How does a protein grip a surface where charged and oily side chains lie side by side? This site, on a DUF2147 domain-containing protein from a Bacteroidota bacterium, mixes lysine, arginine and glutamate with methionine, leucine and aromatic rings. Covering nonpolar groups is usually favorable, but burying a charge without a partner is costly.

The target sequence is: MKSQRLIGILFILMAGKGVPAQSIEGVWKGTSSCQIKSSPCRDEIVVYHISKDSTGKSYEVIANKMVEGKEEHMGTLNFTYDDKQKVFVSVDSARNARWDFKLTGNAMKGTLMYKGDLYRLVDVKKEN

The binder is a nanobody (VHH), which starts as: QVQLQESGGGLVQAGGSLRLSCAAAGRTSRIYYMGWFRQAPGKEREFVGTMSSNGREIYYADSVKGRFIISRDNAKNTVYLQMNSLKPEDTAVYYCAADKGKNVGLVEETYWGQGTQVTVSS

Structure prediction before any mutation:
């Protein structure tokens, strides 16, 4: 039983391939839960389509939500990935809004802060 | 620059009905959500219901589902709230709200009416 663990540990091809964690580009689906009930904000089922932007330096997020089984386009955001801190961030200084996501495997969990308040909790998983 | 005018509030016995109206004027071309909030004395303002301009999104607070019906006349830029089976707990100032534009996760540029009193006697 245990003889195969040495092969797995020293399988340089796996380590040498440097399998990147789940690619950020792709389609991510999950929940966005409103935290400010006195506001017009409502809970959503969200679908984010993430690709590198035209500059190649950041990511474009086409943000949709599910309405009656179909995607409804809500807007487009630009994100950057901070590889040192492992966070995926979008800042809109004019609106005093900040999205922060932490990528773990095929999941992203994060927040929207708006005007100093926690506005949304977001929990999305990558679709194939 | 959107102005909202509510009407139809008043006093009603428990179990009764009221219909609120809210007309929007001004730069209304980008209004997407129109709906209602309410504020009872000593409480924070709370969501009642909203409807998108294309009618595909209709949301209600749990406390009013099945009793309140929101509807909209886009040609008149007017939203309605039919309130049925009213309870004393529905007593509040009801505010019309209109939101411009779709936004990712954010609702901004919300315009508010001055409010209309609804009082439900027990």
């Amino acid at each position: 039983m245990k003889s195969q663990r040495l092969i797995g540990i020293l399988f340089i091809l796996m380590a040498g391939k440097g399998v990147p964690a789940q690619s950020i580009e792709g389609v991510w689906k999950g929940t966005s839960s409103c935290q400010i009930k006195s506001s017009p904000c409502r809970d959503e089922i969200v679908v984010y389509h993430i690709s590198k932007d035209s500059t190649g330096k950041s990511y474009e997020v086409i943000a949709n939500k599910m309405v009656e089984g179909k995607e409804e386009h809500m807007g487009t955001l630009n994100f950057t990935y901070d590889d040192k801190q492992k966070v995926f961030v979008s800042v809109d200084s004019a609106r005093n809004a900040r999205w922060d996501f932490k990528l773990t495997g095929n999941a992203m969990k994060g927040t929207l802060m708006y005007k100093g308040d926690l506005y949304r909790l977001v929990d999305v998983k990558k679709e194939n | 620059q959107v102005q909202l005018q509510e009407s139809g509030g008043g006093l009603v016995q428990a179990g009764g009905s009221l219909r609120l109206s809210c007309a929007a004027a001004g730069r209304t071309s980008r209004i997407y959500y129109m709906g209602w909030f309410r504020q009872a004395p000593g409480k924070e303002r709370e969501f009642v219901g909203t409807m998108s301009s294309n009618g595909r999104e209709i949301y209600y607070a749990d406390s009013v589902k099945g009793r309140f019906i929101i509807s909209r006349d886009n040609a008149k830029n007017t939203v309605y709230l039919q309130m049925n089976s009213l309870k004393p707990e529905d007593t509040a100032v009801y505010y019309c709200a209109a939101d411009k534009g779709k936004n990712v996760g954010l609702v901004e540029e919300t315009y508010w009416g001055q409010g209309t009193q609804v009082t439900v006697s027990s």

Numbering runs sequentially along each chain, without an antibody scheme. All structures and changes in binding described here come from computation, and no experiment has checked them. Each candidate adds swaps to the running best, initially the starting nanobody, and is compared with it.

## Candidate 1: positions 57 and 104

The swaps p.Glu57Arg in CDR2 and p.Val104Phe in CDR3 bring a large predicted loss of binding. Binder Glu57 forms a salt bridge with target Lys65, while Val104 sits against target Ala63, Met74, Gly75, Leu77 and Trp99. Arginine could repel the lysine and phenylalanine could crowd its neighbors, but the candidate cannot be placed reliably, so both ideas remain conjecture.

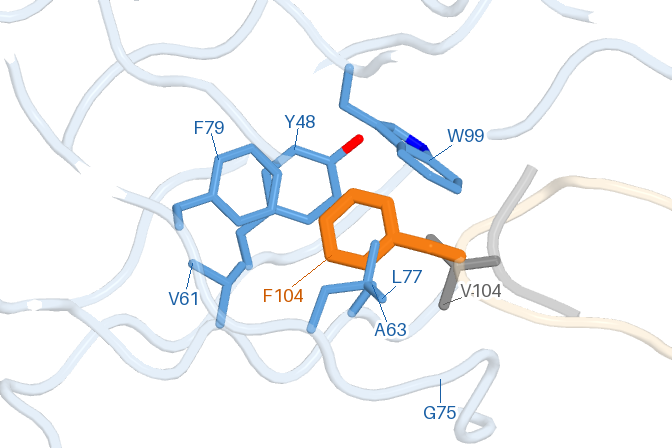
The p.Val104Phe swap near target Ala63, Leu77 and Trp99, with the old side chain gray, the new one orange and target residues blue. The close-ups each come from a single predicted structure, whose polar contacts are dashed; a bond that most other predictions lack is treated as absent in the text.

## Candidate 2: positions 103, 105 and 108

Three CDR3 swaps, p.Asn103Leu, p.Gly105Glu and p.Glu108Asp, are predicted to weaken binding. In the running best, Asn103 grazes target Met74 and Arg95, the Gly105 backbone hydrogen-bonds to target Arg120, and Glu108 pairs with target Arg95. No dependable pose emerges. Glutamate may restrict the loop where glycine lets it bend, or the shorter aspartate may miss its partner.

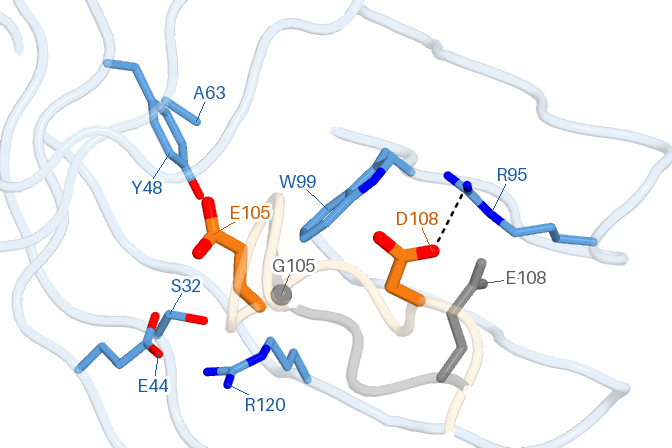
The p.Gly105Glu and p.Glu108Asp swaps, with target Glu44, Arg95 and Arg120.

## Candidate 3: positions 59, 103 and 106

Combining p.Tyr59Leu in CDR2 with p.Asn103Val and p.Leu106Phe in CDR3 gives a predicted loss. Leu59 still rests on target Arg42, and Val103 only brushes target Met74. Phe106 keeps the leucine's contacts with target Leu112, Tyr114 and Tyr119 and adds Arg95 and Ala97. The contacts do not explain the loss; touching more of the target is no guarantee of a better fit.

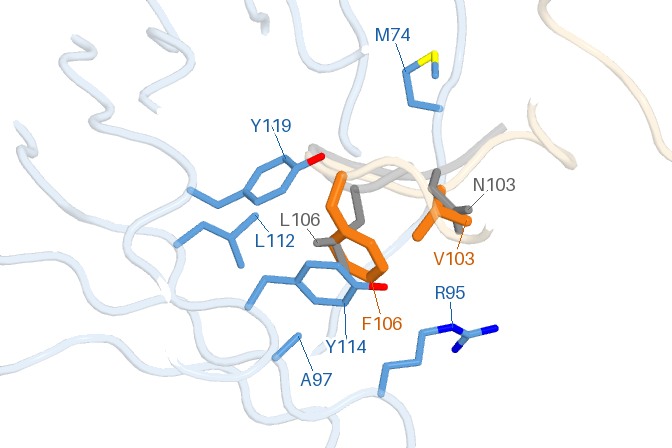
The p.Leu106Phe and p.Asn103Val swaps, with target Met74, Arg95, Leu112, Tyr114 and Tyr119.

## Candidate 4: positions 33 and 110

With p.Tyr33Trp in CDR1 and p.Thr110Ile in CDR3, binding is predicted to weaken. Binder Tyr33 hydrogen-bonds to target Lys65, and Thr110 lies at the edge of target Pro40. Tryptophan lacks the hydroxyl that can accept a bond from lysine, which may matter, although the new pose is too uncertain to tell.

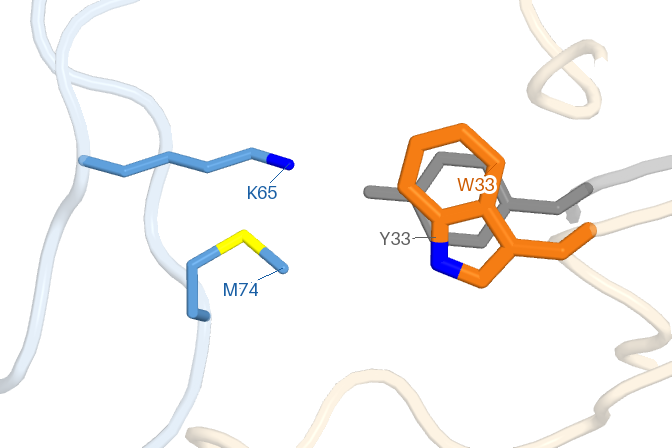
The p.Tyr33Trp swap, with target Lys65 and Met74.

## Candidate 5: positions 56, 59 and 99

The CDR2 swaps p.Arg56Asn and p.Tyr59Phe, with p.Asp99Tyr in CDR3, leave predicted binding essentially unchanged. Binder position 56 gives up its salt bridge to target Glu72 and most of its contact with Val67, but binder Asn54 gains a hydrogen bond to that glutamate. Phe59 stays on target Arg42, Tyr99 lies more fully on target Pro40, and Val104 leaves target Met74. These changes may cancel out. The starting design remains the running best.

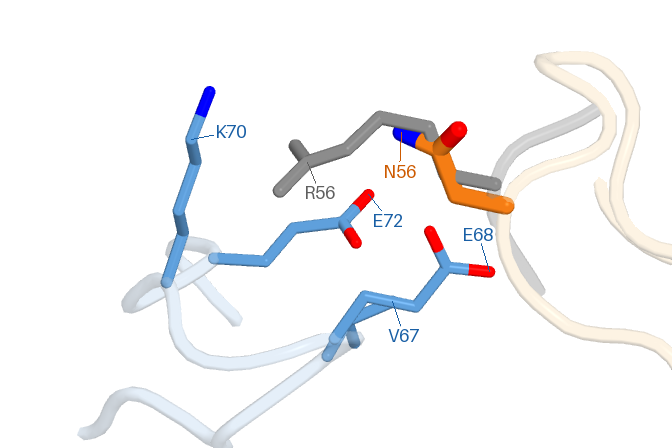
The p.Arg56Asn swap, with target Val67, Glu68 and Glu72.

## Candidate 6: positions 99, 103 and 104

A predicted gain follows p.Asp99Val, p.Asn103Ser and p.Val104Leu, all in CDR3. Val99 and Ser103 settle onto target Pro40 and Met74 respectively, which their predecessors only skim. The pose shifts: Leu104 leaves the valine's nonpolar patch and just reaches target Glu44 and Arg120, and Gly105 loses its backbone bond. Binder Arg45 now hydrogen-bonds to the target Ser38 backbone, and Thr110 meets target Pro40. Better coverage of the proline ring may contribute. All three swaps carry forward.

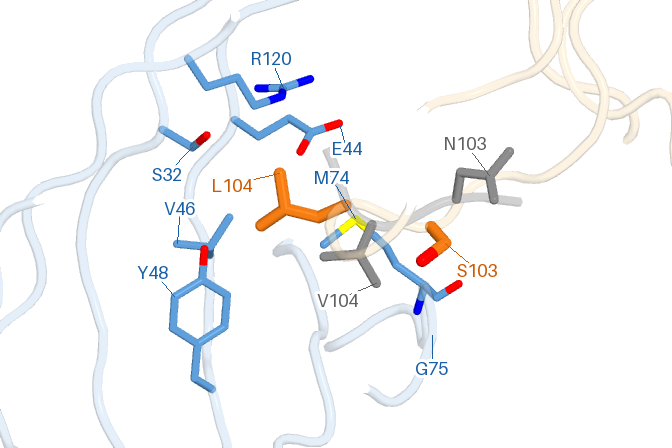
The p.Val104Leu and p.Asn103Ser swaps, with target Glu44, Met74 and Arg120.

## Candidate 7: positions 102 and 105

Together, p.Lys102Arg and p.Gly105Ile in CDR3 are predicted to strengthen binding. Arg102 preserves the salt bridge to target Glu72. Where glycine has no lasting contact, Ile105 lies against target Arg95, Leu112, Tyr114 and Tyr119. In the shifted pose, Leu104 reaches target Gly75 and Leu77, and the Leu106 backbone bonds to target Tyr119. The added nonpolar burial is a plausible cause, though the swaps are not tested separately. Both join the running best.

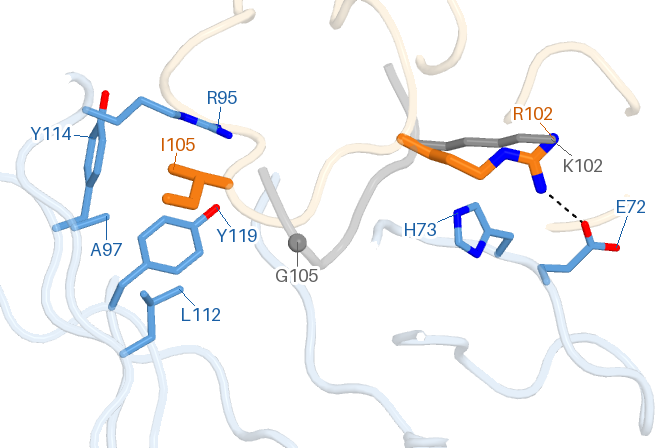
The p.Gly105Ile and p.Lys102Arg swaps, with target Glu72, Arg95, Leu112 and Tyr114 and the old binder overlaid on the new pose.

## Candidate 8: position 107

On its own, p.Val107Tyr in CDR3 is predicted to weaken binding. Val107 nestles against target Ser39, Tyr114 and Tyr119 and makes a backbone hydrogen bond to Tyr119. Tyrosine trades all this for contact with target Arg95. The binder moves, pulling Leu104 off target Gly75 and Leu77, and Ile105 off target Leu112. The ring is probably too large for the valine's place.

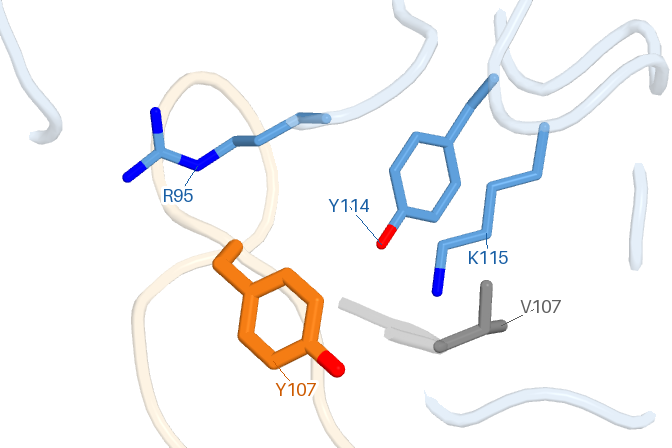
The p.Val107Tyr swap, with target Arg95, Tyr114 and Lys115 and the old binder overlaid on the new pose.

## Candidate 9: positions 104 and 108

The CDR3 pair p.Leu104Ala and p.Glu108Asp produces a predicted loss. Leu104 covers target Met74, Gly75, Leu77 and Trp99, whereas alanine keeps only Met74. Asp108 drops the salt bridge to target Arg95 and finds no replacement. As the pose changes, Ile105 also slips off target Leu112 and Tyr114. Both new side chains are shorter, and lost reach at either position could be responsible.

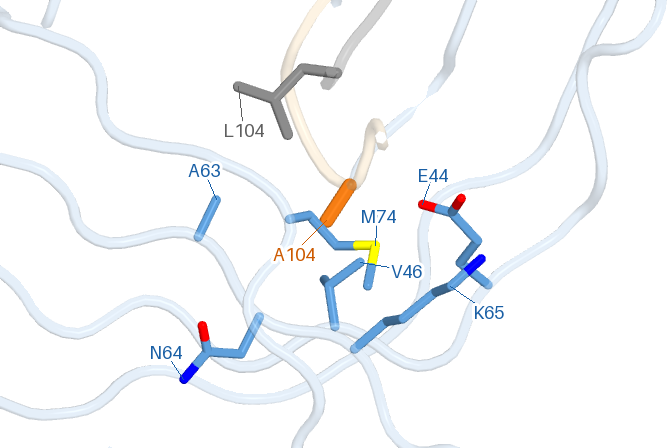
The p.Leu104Ala swap, with target Ala63, Lys65 and Met74 and the old binder overlaid on the new pose.

## Candidate 10: positions 102, 104 and 105

Introducing p.Arg102Gly, p.Leu104Val and p.Ile105Gly into CDR3 is predicted to weaken binding sharply. The glycines remove the side chains that pair with target Glu72 and cover target Leu112 and Tyr114, while valine shortens the one on target Leu77 and Trp99. No credible pose is found. Lost contacts and a floppier loop may both contribute.

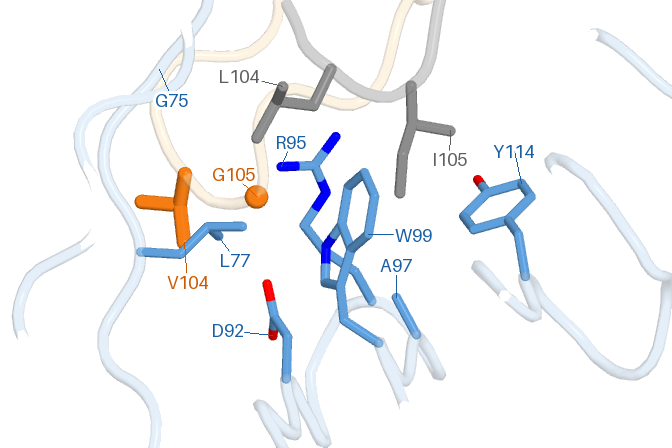
The p.Leu104Val and p.Ile105Gly swaps overlaid on the earlier design's pose, with target Leu77, Arg95, Trp99 and Tyr114.

## Candidate 11: position 105

The single CDR3 swap p.Ile105Met gives a predicted loss. Methionine abandons the isoleucine's place on target Arg95, Leu112, Tyr114 and Tyr119 for Tyr48, Ala63, Leu77 and Trp99. The pose shifts, Leu106 replaces Leu104 on target Leu77, and Tyr59 leaves target Arg42. Since both side chains are nonpolar, shape probably matters: branched isoleucine may seat the loop better than flexible methionine.

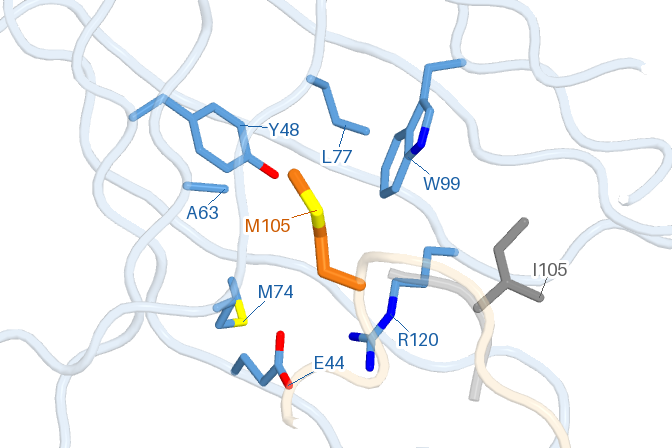
The p.Ile105Met swap, with target Tyr48, Ala63, Leu77 and Trp99 and the old binder overlaid on the new pose.

## Candidate 12: position 101

By itself, p.Gly101Leu in CDR3 is predicted to strengthen binding. The glycine makes no stable contact, while leucine takes over target Met74 from Leu104. The pose rearranges: Tyr32 hydrogen-bonds to target Lys65, and Arg102 leaves target Glu72 to lie near target Arg95, a like charge. Covering the methionine, perhaps with a stiffer loop, seems to outweigh the lost salt bridge. Leu101 enters the running best.

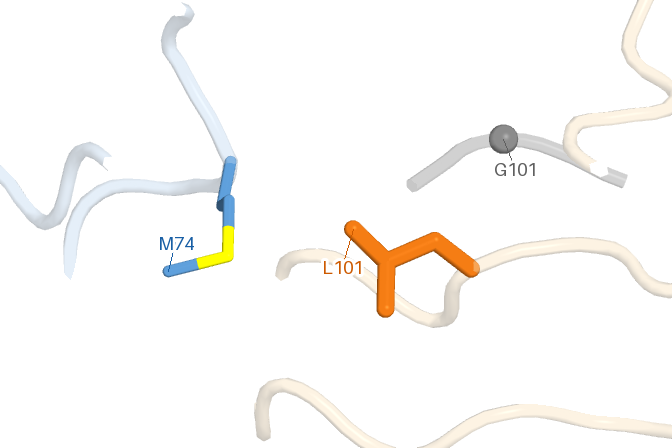
The p.Gly101Leu swap beside target Met74, with the old binder overlaid on the new pose.

## Candidate 13: positions 33, 99 and 102

A large predicted loss accompanies p.Tyr33Glu in CDR1 with p.Val99Pro and p.Arg102His in CDR3. Glu33 forms a salt bridge with target Arg42, Pro99 stays on target Pro40, and His102 replaces the repulsion with target Arg95 by a hydrogen bond. Those changes look harmless or helpful, but binder positions 32 and 33 both lose their hydrogen bonds to target Lys65. That may be the cost, or proline may strain the loop.

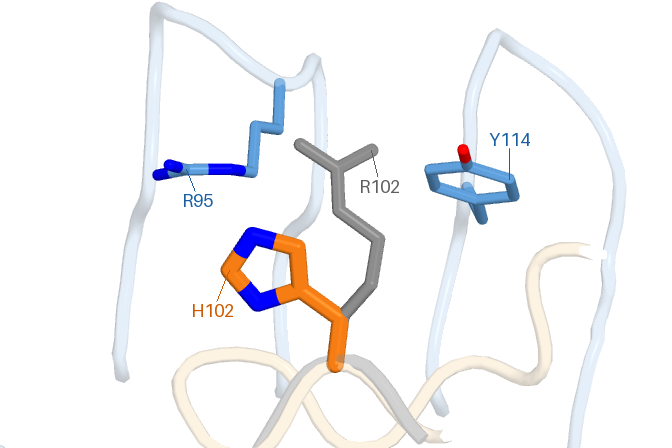
The p.Arg102His swap, with target Arg95 and Tyr114.

## Candidate 14: positions 32 and 56

Binding is predicted to weaken with p.Tyr32Phe in CDR1 and p.Arg56Tyr in CDR2. Without the hydroxyl, Phe32 loses the hydrogen bond to target Lys65 and has no persistent contact. Tyr56 only skims target Glu68, against which the arginine rests. Either change could account for the result.

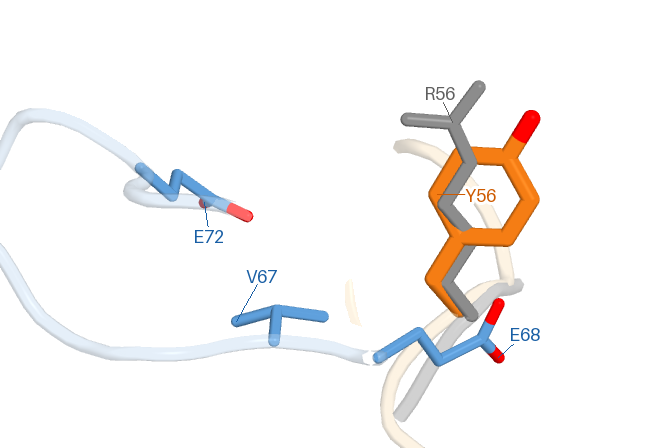
The p.Arg56Tyr swap, with target Val67, Glu68 and Glu72.

## Candidate 15: positions 32, 101 and 105

The combination of p.Tyr32Arg in CDR1 with p.Leu101Glu and p.Ile105Val in CDR3 is predicted to weaken binding greatly. Arg32 pairs with target Glu72 but puts positive charge near target Lys65, the tyrosine's partner. Glu101 lets go of target Met74. Val105 keeps the isoleucine's present contacts with target Asp92, Arg95, Ala97 and Trp99 but misses Tyr114. Arg102 gains a salt bridge to target Glu44 while also approaching Lys65. The new ion pairs apparently cannot offset the repulsion and lost packing.

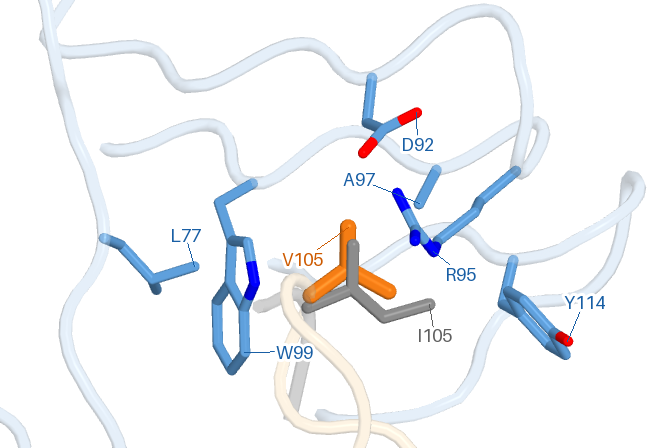
The p.Ile105Val swap, with target Asp92, Arg95, Ala97, Trp99 and Tyr114.

## Candidate 16: positions 32, 101 and 106

For p.Tyr32Asn in CDR1 with p.Leu101Pro and p.Leu106Ile in CDR3, the predicted loss is large. Asn32 and Pro101 no longer hold target Lys65 and Met74, and Glu108 loses its contact with target Cys41 and a hydrogen bond to Tyr119. Ile106 retains the leucine's contacts with target Met74, Leu77 and Trp99 and adds Gly75, so positions 32 and 101 are the likelier causes.

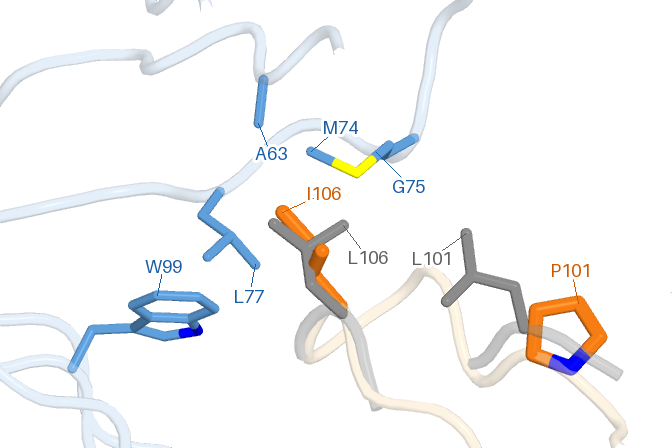
The p.Leu106Ile and p.Leu101Pro swaps, with target Met74, Gly75, Leu77 and Trp99.

## Candidate 17: positions 108 and 110

The CDR3 swaps p.Glu108Trp and p.Thr110Val yield a predicted gain. Glu108 pairs with target Arg120 but sits close to target Glu44. Tryptophan sheds both charge interactions and a hydrogen bond to target Tyr119, keeps the backbone bond to that residue and the contact with Cys41, and reaches Met74. Val110 stays on target Pro40, while Tyr32 adds a hydrogen bond to target Glu72 and contact with Met74. Less repulsion and more nonpolar burial may explain the gain. Both swaps are kept.

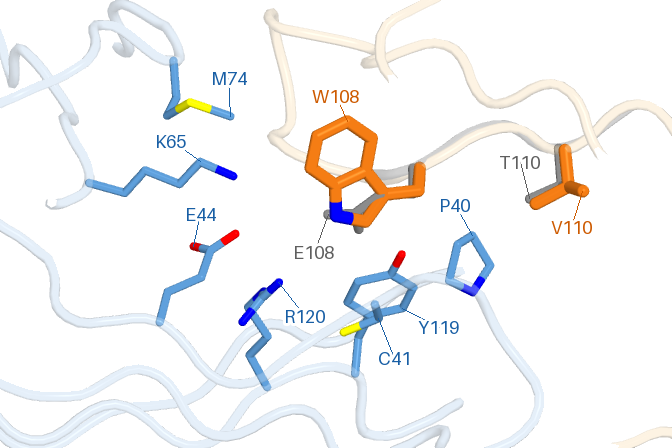
The p.Glu108Trp and p.Thr110Val swaps, with target Pro40, Cys41, Glu44, Met74, Tyr119 and Arg120.

## The resulting design

Candidate 17 is the best overall, with a confidently modelled interface and a large predicted gain over the start. Its changes all lie in CDR3: p.Asp99Val, p.Gly101Leu, p.Lys102Arg, p.Asn103Ser, p.Val104Leu, p.Gly105Ile, p.Glu108Trp and p.Thr110Val.

Its sequence is: QVQLQESGGGLVQAGGSLRLSCAAAGRTSRIYYMGWFRQAPGKEREFVGTMSSNGREIYYADSVKGRFIISRDNAKNTVYLQMNSLKPEDTAVYYCAAVKLRSLILVWEVYWGQGTQVTVSS

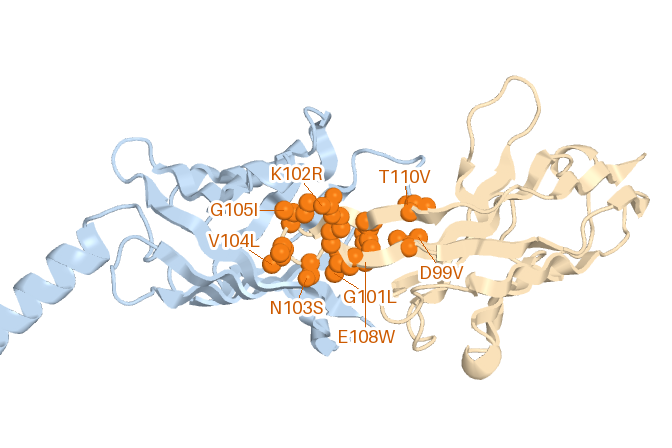
The final complex, with the target pale blue, the binder pale orange and side chains that differ from the start as orange spheres.

## What this target wants

The predictions favor a largely nonpolar CDR3 with well-fitted side chains. Binder Leu101 and Trp108 cover target Met74, Leu106 lies on target Leu77 and Trp99, Ile105 and Val107 meet target Tyr114, and Val99 and Val110 rest on target Pro40. Single swaps give the clearest evidence, favoring leucine over glycine at 101, isoleucine over methionine at 105 and valine over tyrosine at 107.

Outside CDR3, the predictions favor keeping the hydroxyls of Tyr32 and Tyr33 and the negative charge of Glu57 around target Lys65, though these positions change only in combined swaps. Binder Phe37 adds packing on target Pro40, as do Phe47 and Tyr59 on target Arg42.

The modelled results argue against positive charge near target Lys65, against trimming the CDR3 side chains that cover nonpolar patches, and against judging a swap by a new salt bridge alone. Because CDR3 swaps often shift the pose, each needs to be weighed against the whole interface.